A glycine in a loop of the target offers its bare backbone to this nanobody's CDR2, just ahead of a helix rich in glutamates. The target is anthranilate phosphoribosyltransferase from Campylobacterales, possibly just one domain of it.

Target sequence: MEELDIIKRVFLLAIAKREEGESMQTTIESLVNTGMFDMNEAKQVLEELRASKHIVGDNLSMMGVMVANQAEQEFKQ

Starting nanobody: EVQLVESGGGVVQPGGSLRLSCAASGFTFSRYSMYWYRQAAGIERELIAAIGYLGPAVYVDSVKGRFTISRDNSENTMYLQMNSLRAEDTGLYYCARRNFDDDGYSVPSVSFSWGQGTLVTVSS

Modelled complex:
């Protein structure tokens, strides 16, 4: 199984850390405000993650949750 | 036309350092996140570091603490400072930028603009 690149892992972690009830649009805006993505990049990465089934609709899939948890452990170091 | 030109590769002993440069033209550099990939022989290219358009950086674990990505928007140039180089760092190093569709619909696969690559060889 190929591991997702670091950019996609950053994105998934941001979704996992969003506030309860926070929309996907608000999460994307927050990522853009960090300066890591511009808006067009964020939209493209979101669609890539939907195509790979790490995101279903506006929520993490079970696979997306697993990757986000791995990313959180990596980034704490 | 988007153009990316890498430079700074070379032969270095283990433990050595190199600084790679990526000179960009044909787009508004300051508005794009930029990426360093590397490709060892027989392996697909892997993303090793990225720098956001406002400067935050992320790294894969294998280079974290040894490599530093940076950018100078006034020079339209991205850099990769590589310290404590190891034999496994040998490969072609590419800078990259994402391309976007103009209508807001996603493409199933990501399209990138790439440079030609600069070769880094770490050997005694």
């Amino acid at each position: 199984m190929e591991e997702l690149d670091i950019i996609k892992r950053v994105f998934l972690l941001a979704i996992a850390k969003r506030e309860e009830g926070e929309s996907m649009q608000t999460t994307i805006e927050s990522l853009v405000n960090t300066g890591m993505f511009d808006m067009n990049e964020a939209k493209q990465v979101l669609e890539e993650l939907r195509a790979s089934k790490h995101i279903v609709g506006d929520n993490l899939s079970m696979m997306g949750v697993m990757v986000a948890n791995q990313a959180e452990q990596e980034f704490k170091q | 036309e988007v153009q990316l030109v890498e430079s700074g590769g070379g032969v270095v002993q283990p433990g050595g350092s190199l600084r790679l440069s990526c000179a960009a033209s044909g787009f508004t550099f300051s508005r794009y996140s930029m990426y360093w990939y590397r490709q060892a022989a027989g392996i697909e290219r892997e993303l090793i570091a990225a720098i956001g358009y406002l400067g935050p950086a992320v790294y894969v674990d294998s280079v974290k603490g040894r490599f530093t990505i940076s950018r100078d928007n006034s020079e339209n140039t991205m850099y990769l400072q590589m310290n404590s180089l190891r034999a496994e760092d040998t490969g072609l190093y590419y800078c990259a930028r994402r391309n976007f569709d103009d209508d807001g619909y996603s493409v199933p696969s990501v399209s990138f603009s790439w440079g030609q690559g600069t070769l880094v060889t770490v050997s005694s």

All structures and binding outcomes here are computed, not measured. Numbering runs sequentially along each chain and follows no antibody scheme.

In the starting model, CDR2 lies against that glycine, target G35, and its neighbour M36. Binder S33 and Y35 hydrogen-bond to target E41, CDR3 reaches along the helix to target E48, and binder L47, A50 and V58 cover the patch around target I6 and I7. Each step modifies the best design so far, which I call the parent.

Step 1 is L54→G in CDR2, where the leucine rests against target G35 and shares a backbone hydrogen bond with it. The model expects binding to rise sharply. Glycine keeps the backbone bond, while binder R98, N99 and S109 gain hydrogen bonds to target Q44. Losing the side chain may let the loop relax and CDR3 settle against the helix. This variant becomes the parent.

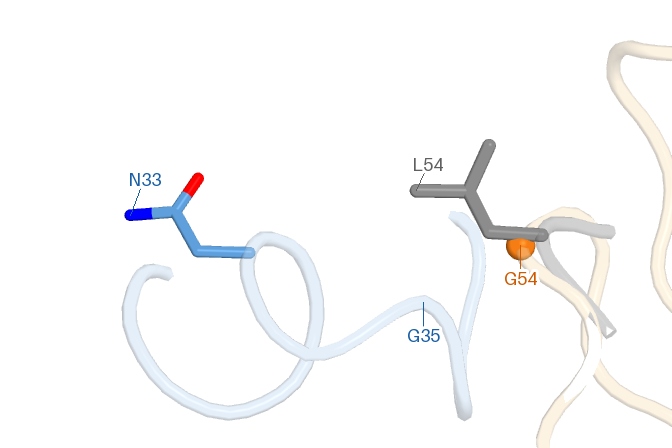
L54→G beside target N33 and G35, with the old side chain gray, the new residue orange and target residues blue. Only one of the repeated predictions is pictured each time, with dashes for its possible hydrogen bonds; the description keeps to bonds found in a majority of the models.

Step 2 pairs G52→W in CDR2 with F100→R in CDR3. The glycine grazes target G35 and M36, and the phenylalanine lies on target N40, E41 and Q44. Relative to the parent, predicted binding deteriorates badly, and no reliable pose emerges. Tryptophan may be too large for the space beside the loop, though either change could be responsible.

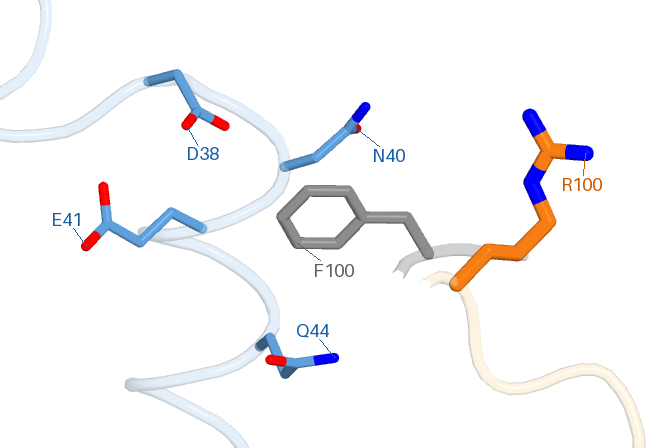
F100→R laid onto the parent's pose, with target D38, N40, E41 and Q44.

Step 3 combines Y53→H and V58→I in CDR2. The tyrosine hydrogen-bonds to the backbone of target V32 and G35 and nestles against F37 and D38, while the valine touches target I6 and M36. From what the model says, the pair likely diminishes binding a great deal. The nanobody shifts, leaving H53 against target D5, although I58 keeps the valine's partners and adds target V10. I suspect histidine cannot reproduce the tyrosine's reach, but the changes are not separated.

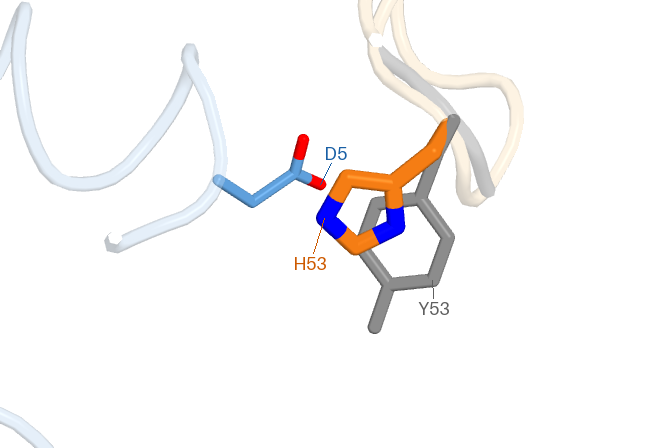
Y53→H near target D5, with the old binder laid onto the new pose.

Step 4 is P108→T, at a CDR3 proline that only brushes target E47. Swapping in threonine is predicted to leave a much weaker binder. T108 makes no lasting contact, and the backbone bonds from binder S33 to target D38 and binder S109 to target Q44 disappear. The proline's rigid ring probably helps shape CDR3.

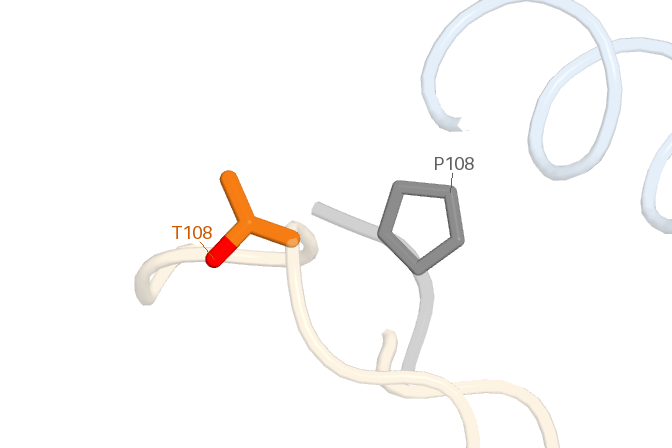
P108→T with the old binder laid onto the new pose and no target residue near enough to draw.

Step 5 is R31→P in CDR1, where the arginine has only marginal contact with target D38. Set against the parent, the variant's modelled binding is far inferior, with no dependable placement on the target. Proline restricts the backbone and removes its amide hydrogen, which could distort the loop leading to binder S33.

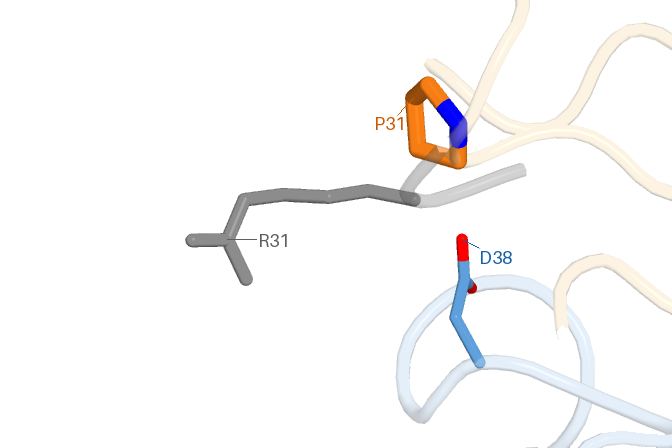
R31→P beside target D38.

Step 6 is S33→D. This CDR1 serine hydrogen-bonds to target E41, to the backbone of M36 and, through its own backbone, to D38. The model expects binding to fall steeply and cannot settle on a complex. A likely reason is that aspartate puts a negative charge between acidic residues while removing a hydroxyl donor.

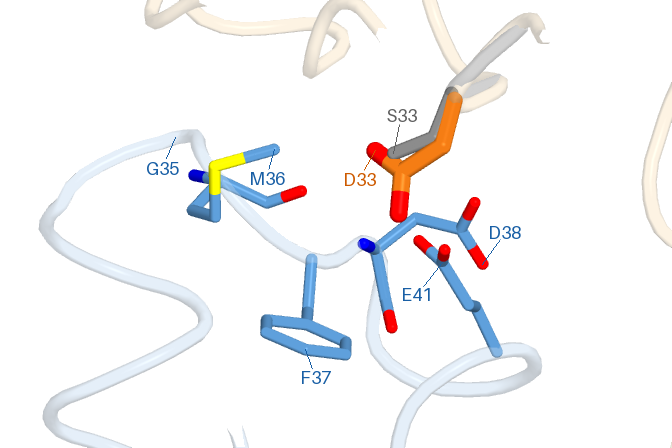
S33→D laid onto the parent's pose, with target G35, M36, F37, D38 and E41.

Step 7, Y53→F, removes just the hydroxyl from the tyrosine that lies along the target loop and bonds to the backbone of target V32. Computed binding deteriorates greatly relative to the parent, and the pose becomes uncertain. Since the ring is retained, the hydroxyl's hydrogen bond looks important.

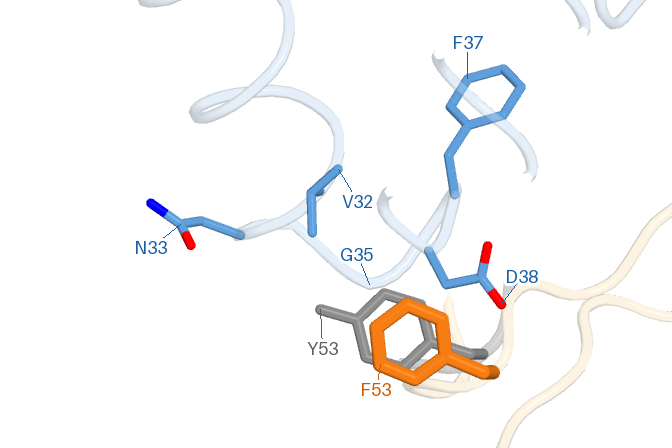
Y53→F with target V32, N33, G35, F37 and D38.

Step 8 is S106→E, at a CDR3 serine with no consistent target contact. According to the model, it likely weakens binding severely. No convincing complex forms, and the parent's contacts do not explain why.

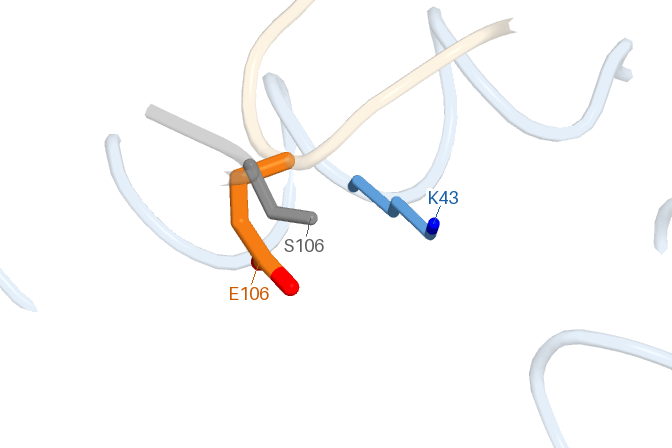
S106→E near target K43.

Step 9 joins Y32→L in CDR1 with F100→Y. The old tyrosine skims target D38, and the phenylalanine covers target N40, E41 and Q44. Swapping these in is expected to leave a far weaker binder. L32 still skims D38 and Y100 keeps N40 and E41, but the bonds from binder S33 to target D38 and binder R98 to target Q44 are lost. Either change might have disturbed its neighbours.

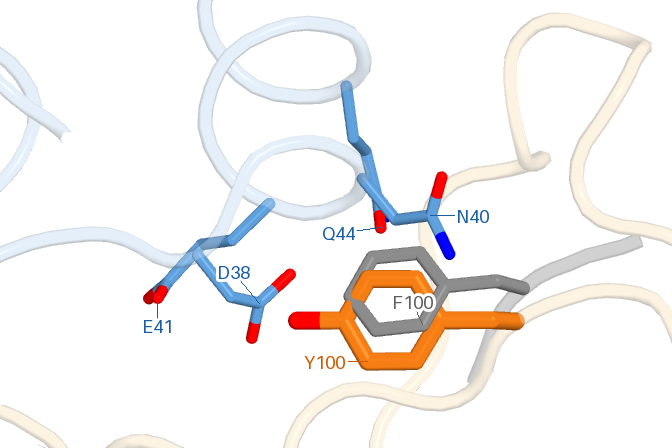
F100→Y with target D38, N40, E41 and Q44.

Step 10 makes P56→S in CDR2 and V110→T in CDR3. The proline sits on target G35 and M36, and the valine on target E48. Compared with the parent, predicted binding is far inferior, with no trustworthy pose. Both changes make a nonpolar contact more polar, which may be the cost, but their shares are unknown.

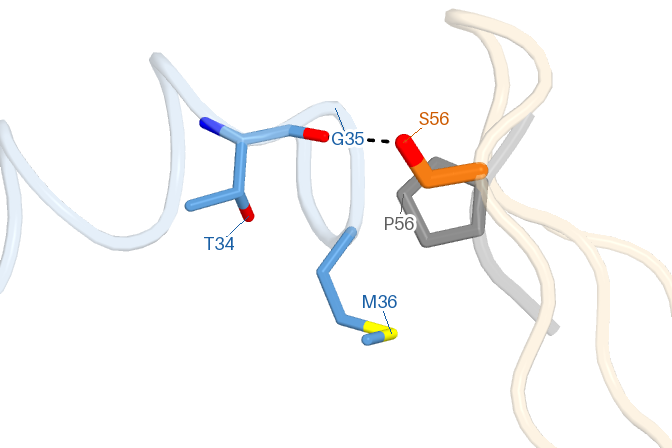
P56→S with target T34, G35 and M36.

Step 11 combines N99→S and F100→Y in CDR3. The asparagine's backbone bonds to target Q44, beside the phenylalanine's seat on the helix. The model expects binding to drop heavily and finds no firm docking arrangement. Serine could make the same backbone bond, so the contacts offer no clear explanation.

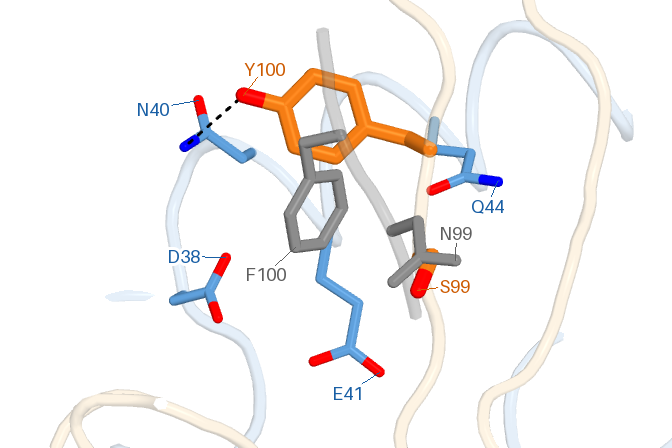
N99→S and F100→Y with target D38, N40, E41 and Q44.

Step 12 is Y35→W, at the CDR1 tyrosine that touches target I7 and hydrogen-bonds to E41. Relative to the parent, modelled binding deteriorates sharply. The nanobody moves, W35 lands on target I6, E74 and F75, and binder S33 loses its bonds to target M36, D38 and E41. The larger ring, with no hydroxyl, probably cannot fit the original arrangement.

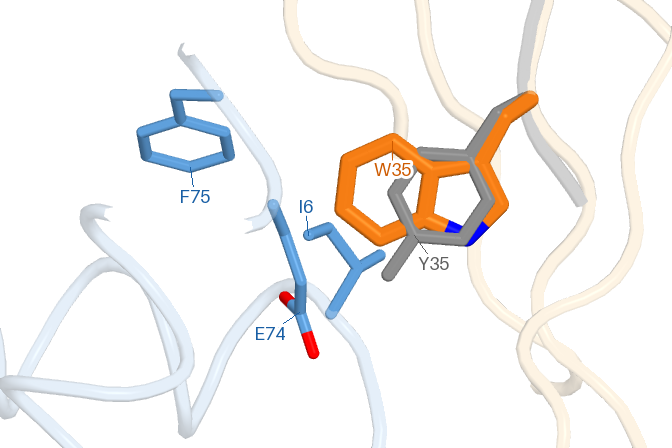
Y35→W with target I6, E74 and F75, the old binder laid onto the new pose.

Step 13 is S109→E in CDR3, where the serine's backbone bonds to target Q44. From what the model says, this likely reduces binding greatly, and the complex is left unresolved. An added carboxylate may be unwelcome near a helix that already carries target E41, E47 and E48.

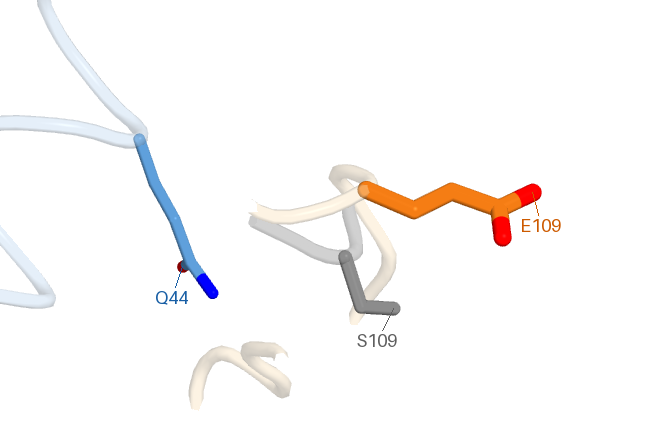
S109→E beside target Q44.

Step 14 pairs F100→Y with S109→T, changing the ring on target N40, E41 and Q44 and the serine bonded to Q44. Swapping them in is predicted to leave a stronger binder. Y100 hydrogen-bonds to target D38 and lies against D38, N40 and E41, while T109 only grazes Q44. The new bond is a plausible source of the gain, but the same tyrosine appears in the losing variants of steps 9 and 11, so the credit stays with the pair. Both changes join G54 in the new parent.

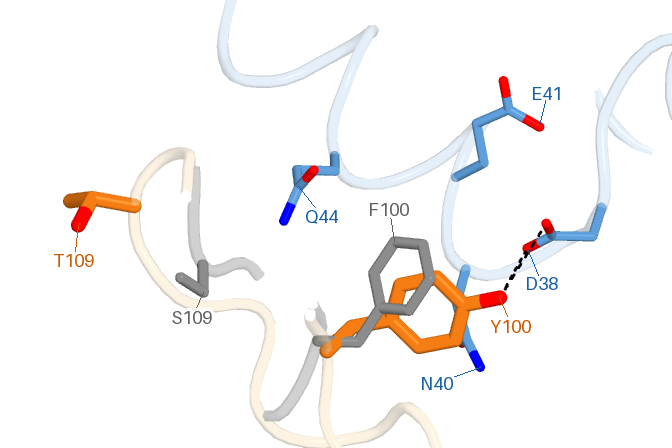
F100→Y and S109→T with target D38, N40, E41 and Q44.

Step 15 makes Y53→R and V110→T, replacing the tyrosine on the target's G35 loop and the valine against target E48. Set against the new parent, the variant's computed binding is much poorer. The pose shifts, and neither new residue holds a contact. Arginine might seem to suit an acidic target, but it probably cannot mimic the tyrosine's fit. The threonine may also contribute.

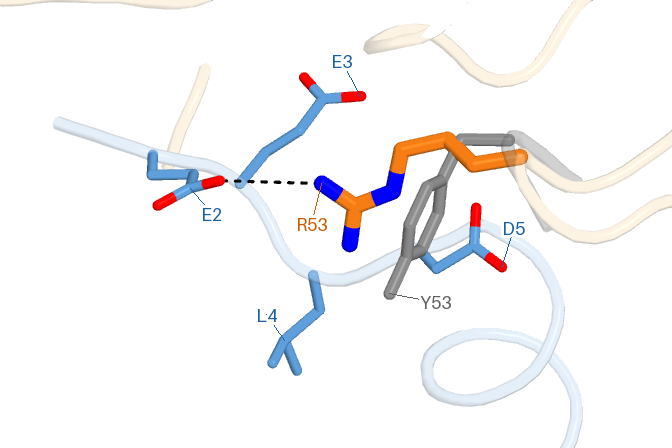
Y53→R with target E2, E3, L4 and D5, the old binder laid onto the new pose.

Step 16 is R98→E with N99→H in CDR3. The arginine leans on target E41, hydrogen-bonds to Q44 and forms a salt bridge with E48, and the asparagine's backbone also bonds to Q44. The model expects binding to fall a long way and yields no reliable pose. Reversing the charge probably turns attraction into repulsion, though the histidine's effect is not isolated.

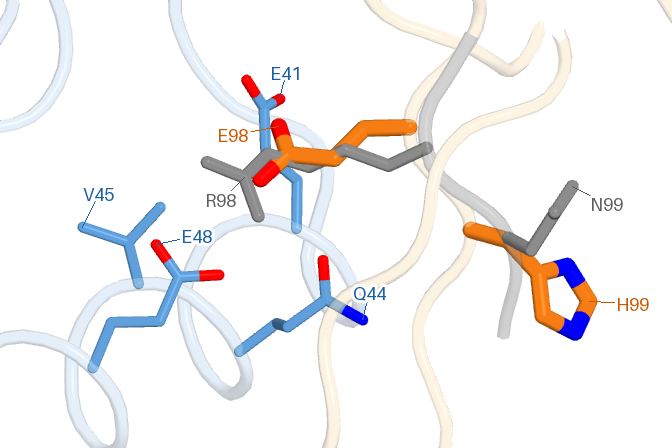
R98→E and N99→H laid onto the parent's pose, with target E41, Q44, V45 and E48.

Step 17 combines P56→N and R98→K, at the proline on target G35 and M36 and the arginine bridging to target E48. Predicted binding deteriorates severely from the parent's, with no settled complex. Lysine keeps the charge but lacks arginine's broad hydrogen-bonding group. That could matter, as could losing the proline's rigidity.

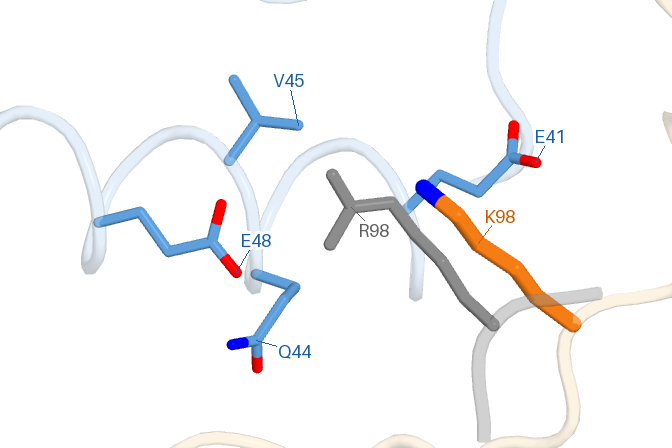
R98→K with target E41, Q44, V45 and E48.

Step 18 is G52→V, at the CDR2 glycine in light contact with target G35 and M36. By the model's account, it likely diminishes binding greatly, and the nanobody finds no definite position. Together with step 2, this suggests little room for a bulky side chain, or a backbone shape that favors glycine.

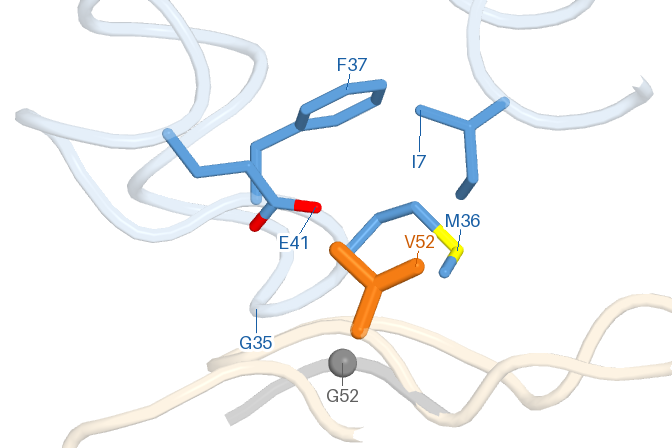
G52→V laid onto the parent's pose, with target I7, G35, M36, F37 and E41.

Step 19 makes G54→L and D102→Y. The glycine shares a backbone bond with target G35, while the CDR3 aspartate has no regular partner. Swapping these in is expected to leave a much weaker binder. L54 rests on G35 again, Y102 meets target E47 and binder D101 bonds to target Q44. However, binder R98 loses target E41 and Q44, and binder S33 loses its bond to target D38. Undoing step 1 plausibly explains the drop, though the tyrosine may share the blame.

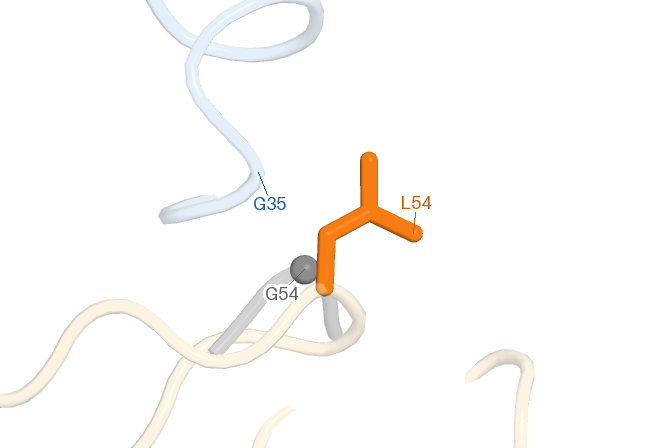
G54→L beside target G35.

The best design overall is the one from step 14, carrying L54→G, F100→Y and S109→T. Its predicted binding is far better than the starting nanobody's, with moderate confidence in the modelled interface.

Final nanobody: EVQLVESGGGVVQPGGSLRLSCAASGFTFSRYSMYWYRQAAGIERELIAAIGYGGPAVYVDSVKGRFTISRDNSENTMYLQMNSLRAEDTGLYYCARRNYDDDGYSVPTVSFSWGQGTLVTVSS

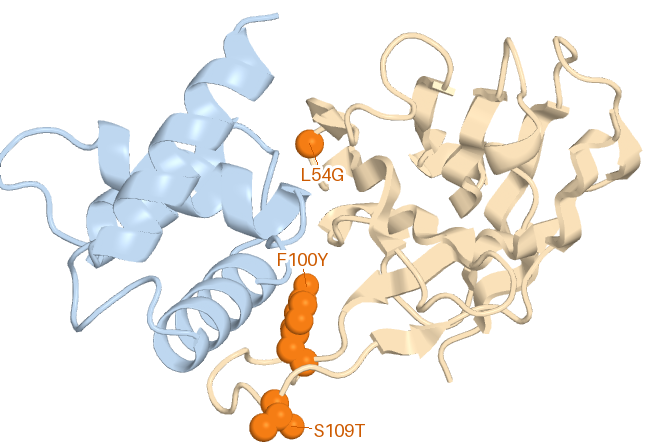
The whole final complex, with the target pale blue, the binder pale orange and side chains that differ from the start as orange spheres.

The predictions favor a binder that fits closely around the target's G35 loop and offers hydrogen-bond donors to the acidic residues beyond it. On the binder, that means tyrosine with its hydroxyl at 53, glycine at 52 and 54, and a small serine at 33 with tyrosine at 35 to meet target E41. Nonpolar L47, A50, P56 and V58 cover target I6, I7 and M36, although none is tested alone. In CDR3, the favored arrangement has arginine at 98 reaching target Q44 and E48, proline at 108, valine at 110, and tyrosine at 100 bonding to target D38 in combination with threonine at 109.

The same predictions argue against acidic side chains at binder 33, 106 and 109, and probably 98, and against extra bulk at 35, 52 and 54. They also discourage adding a proline at 31 or removing the one at 108, even though those positions make little contact with the target.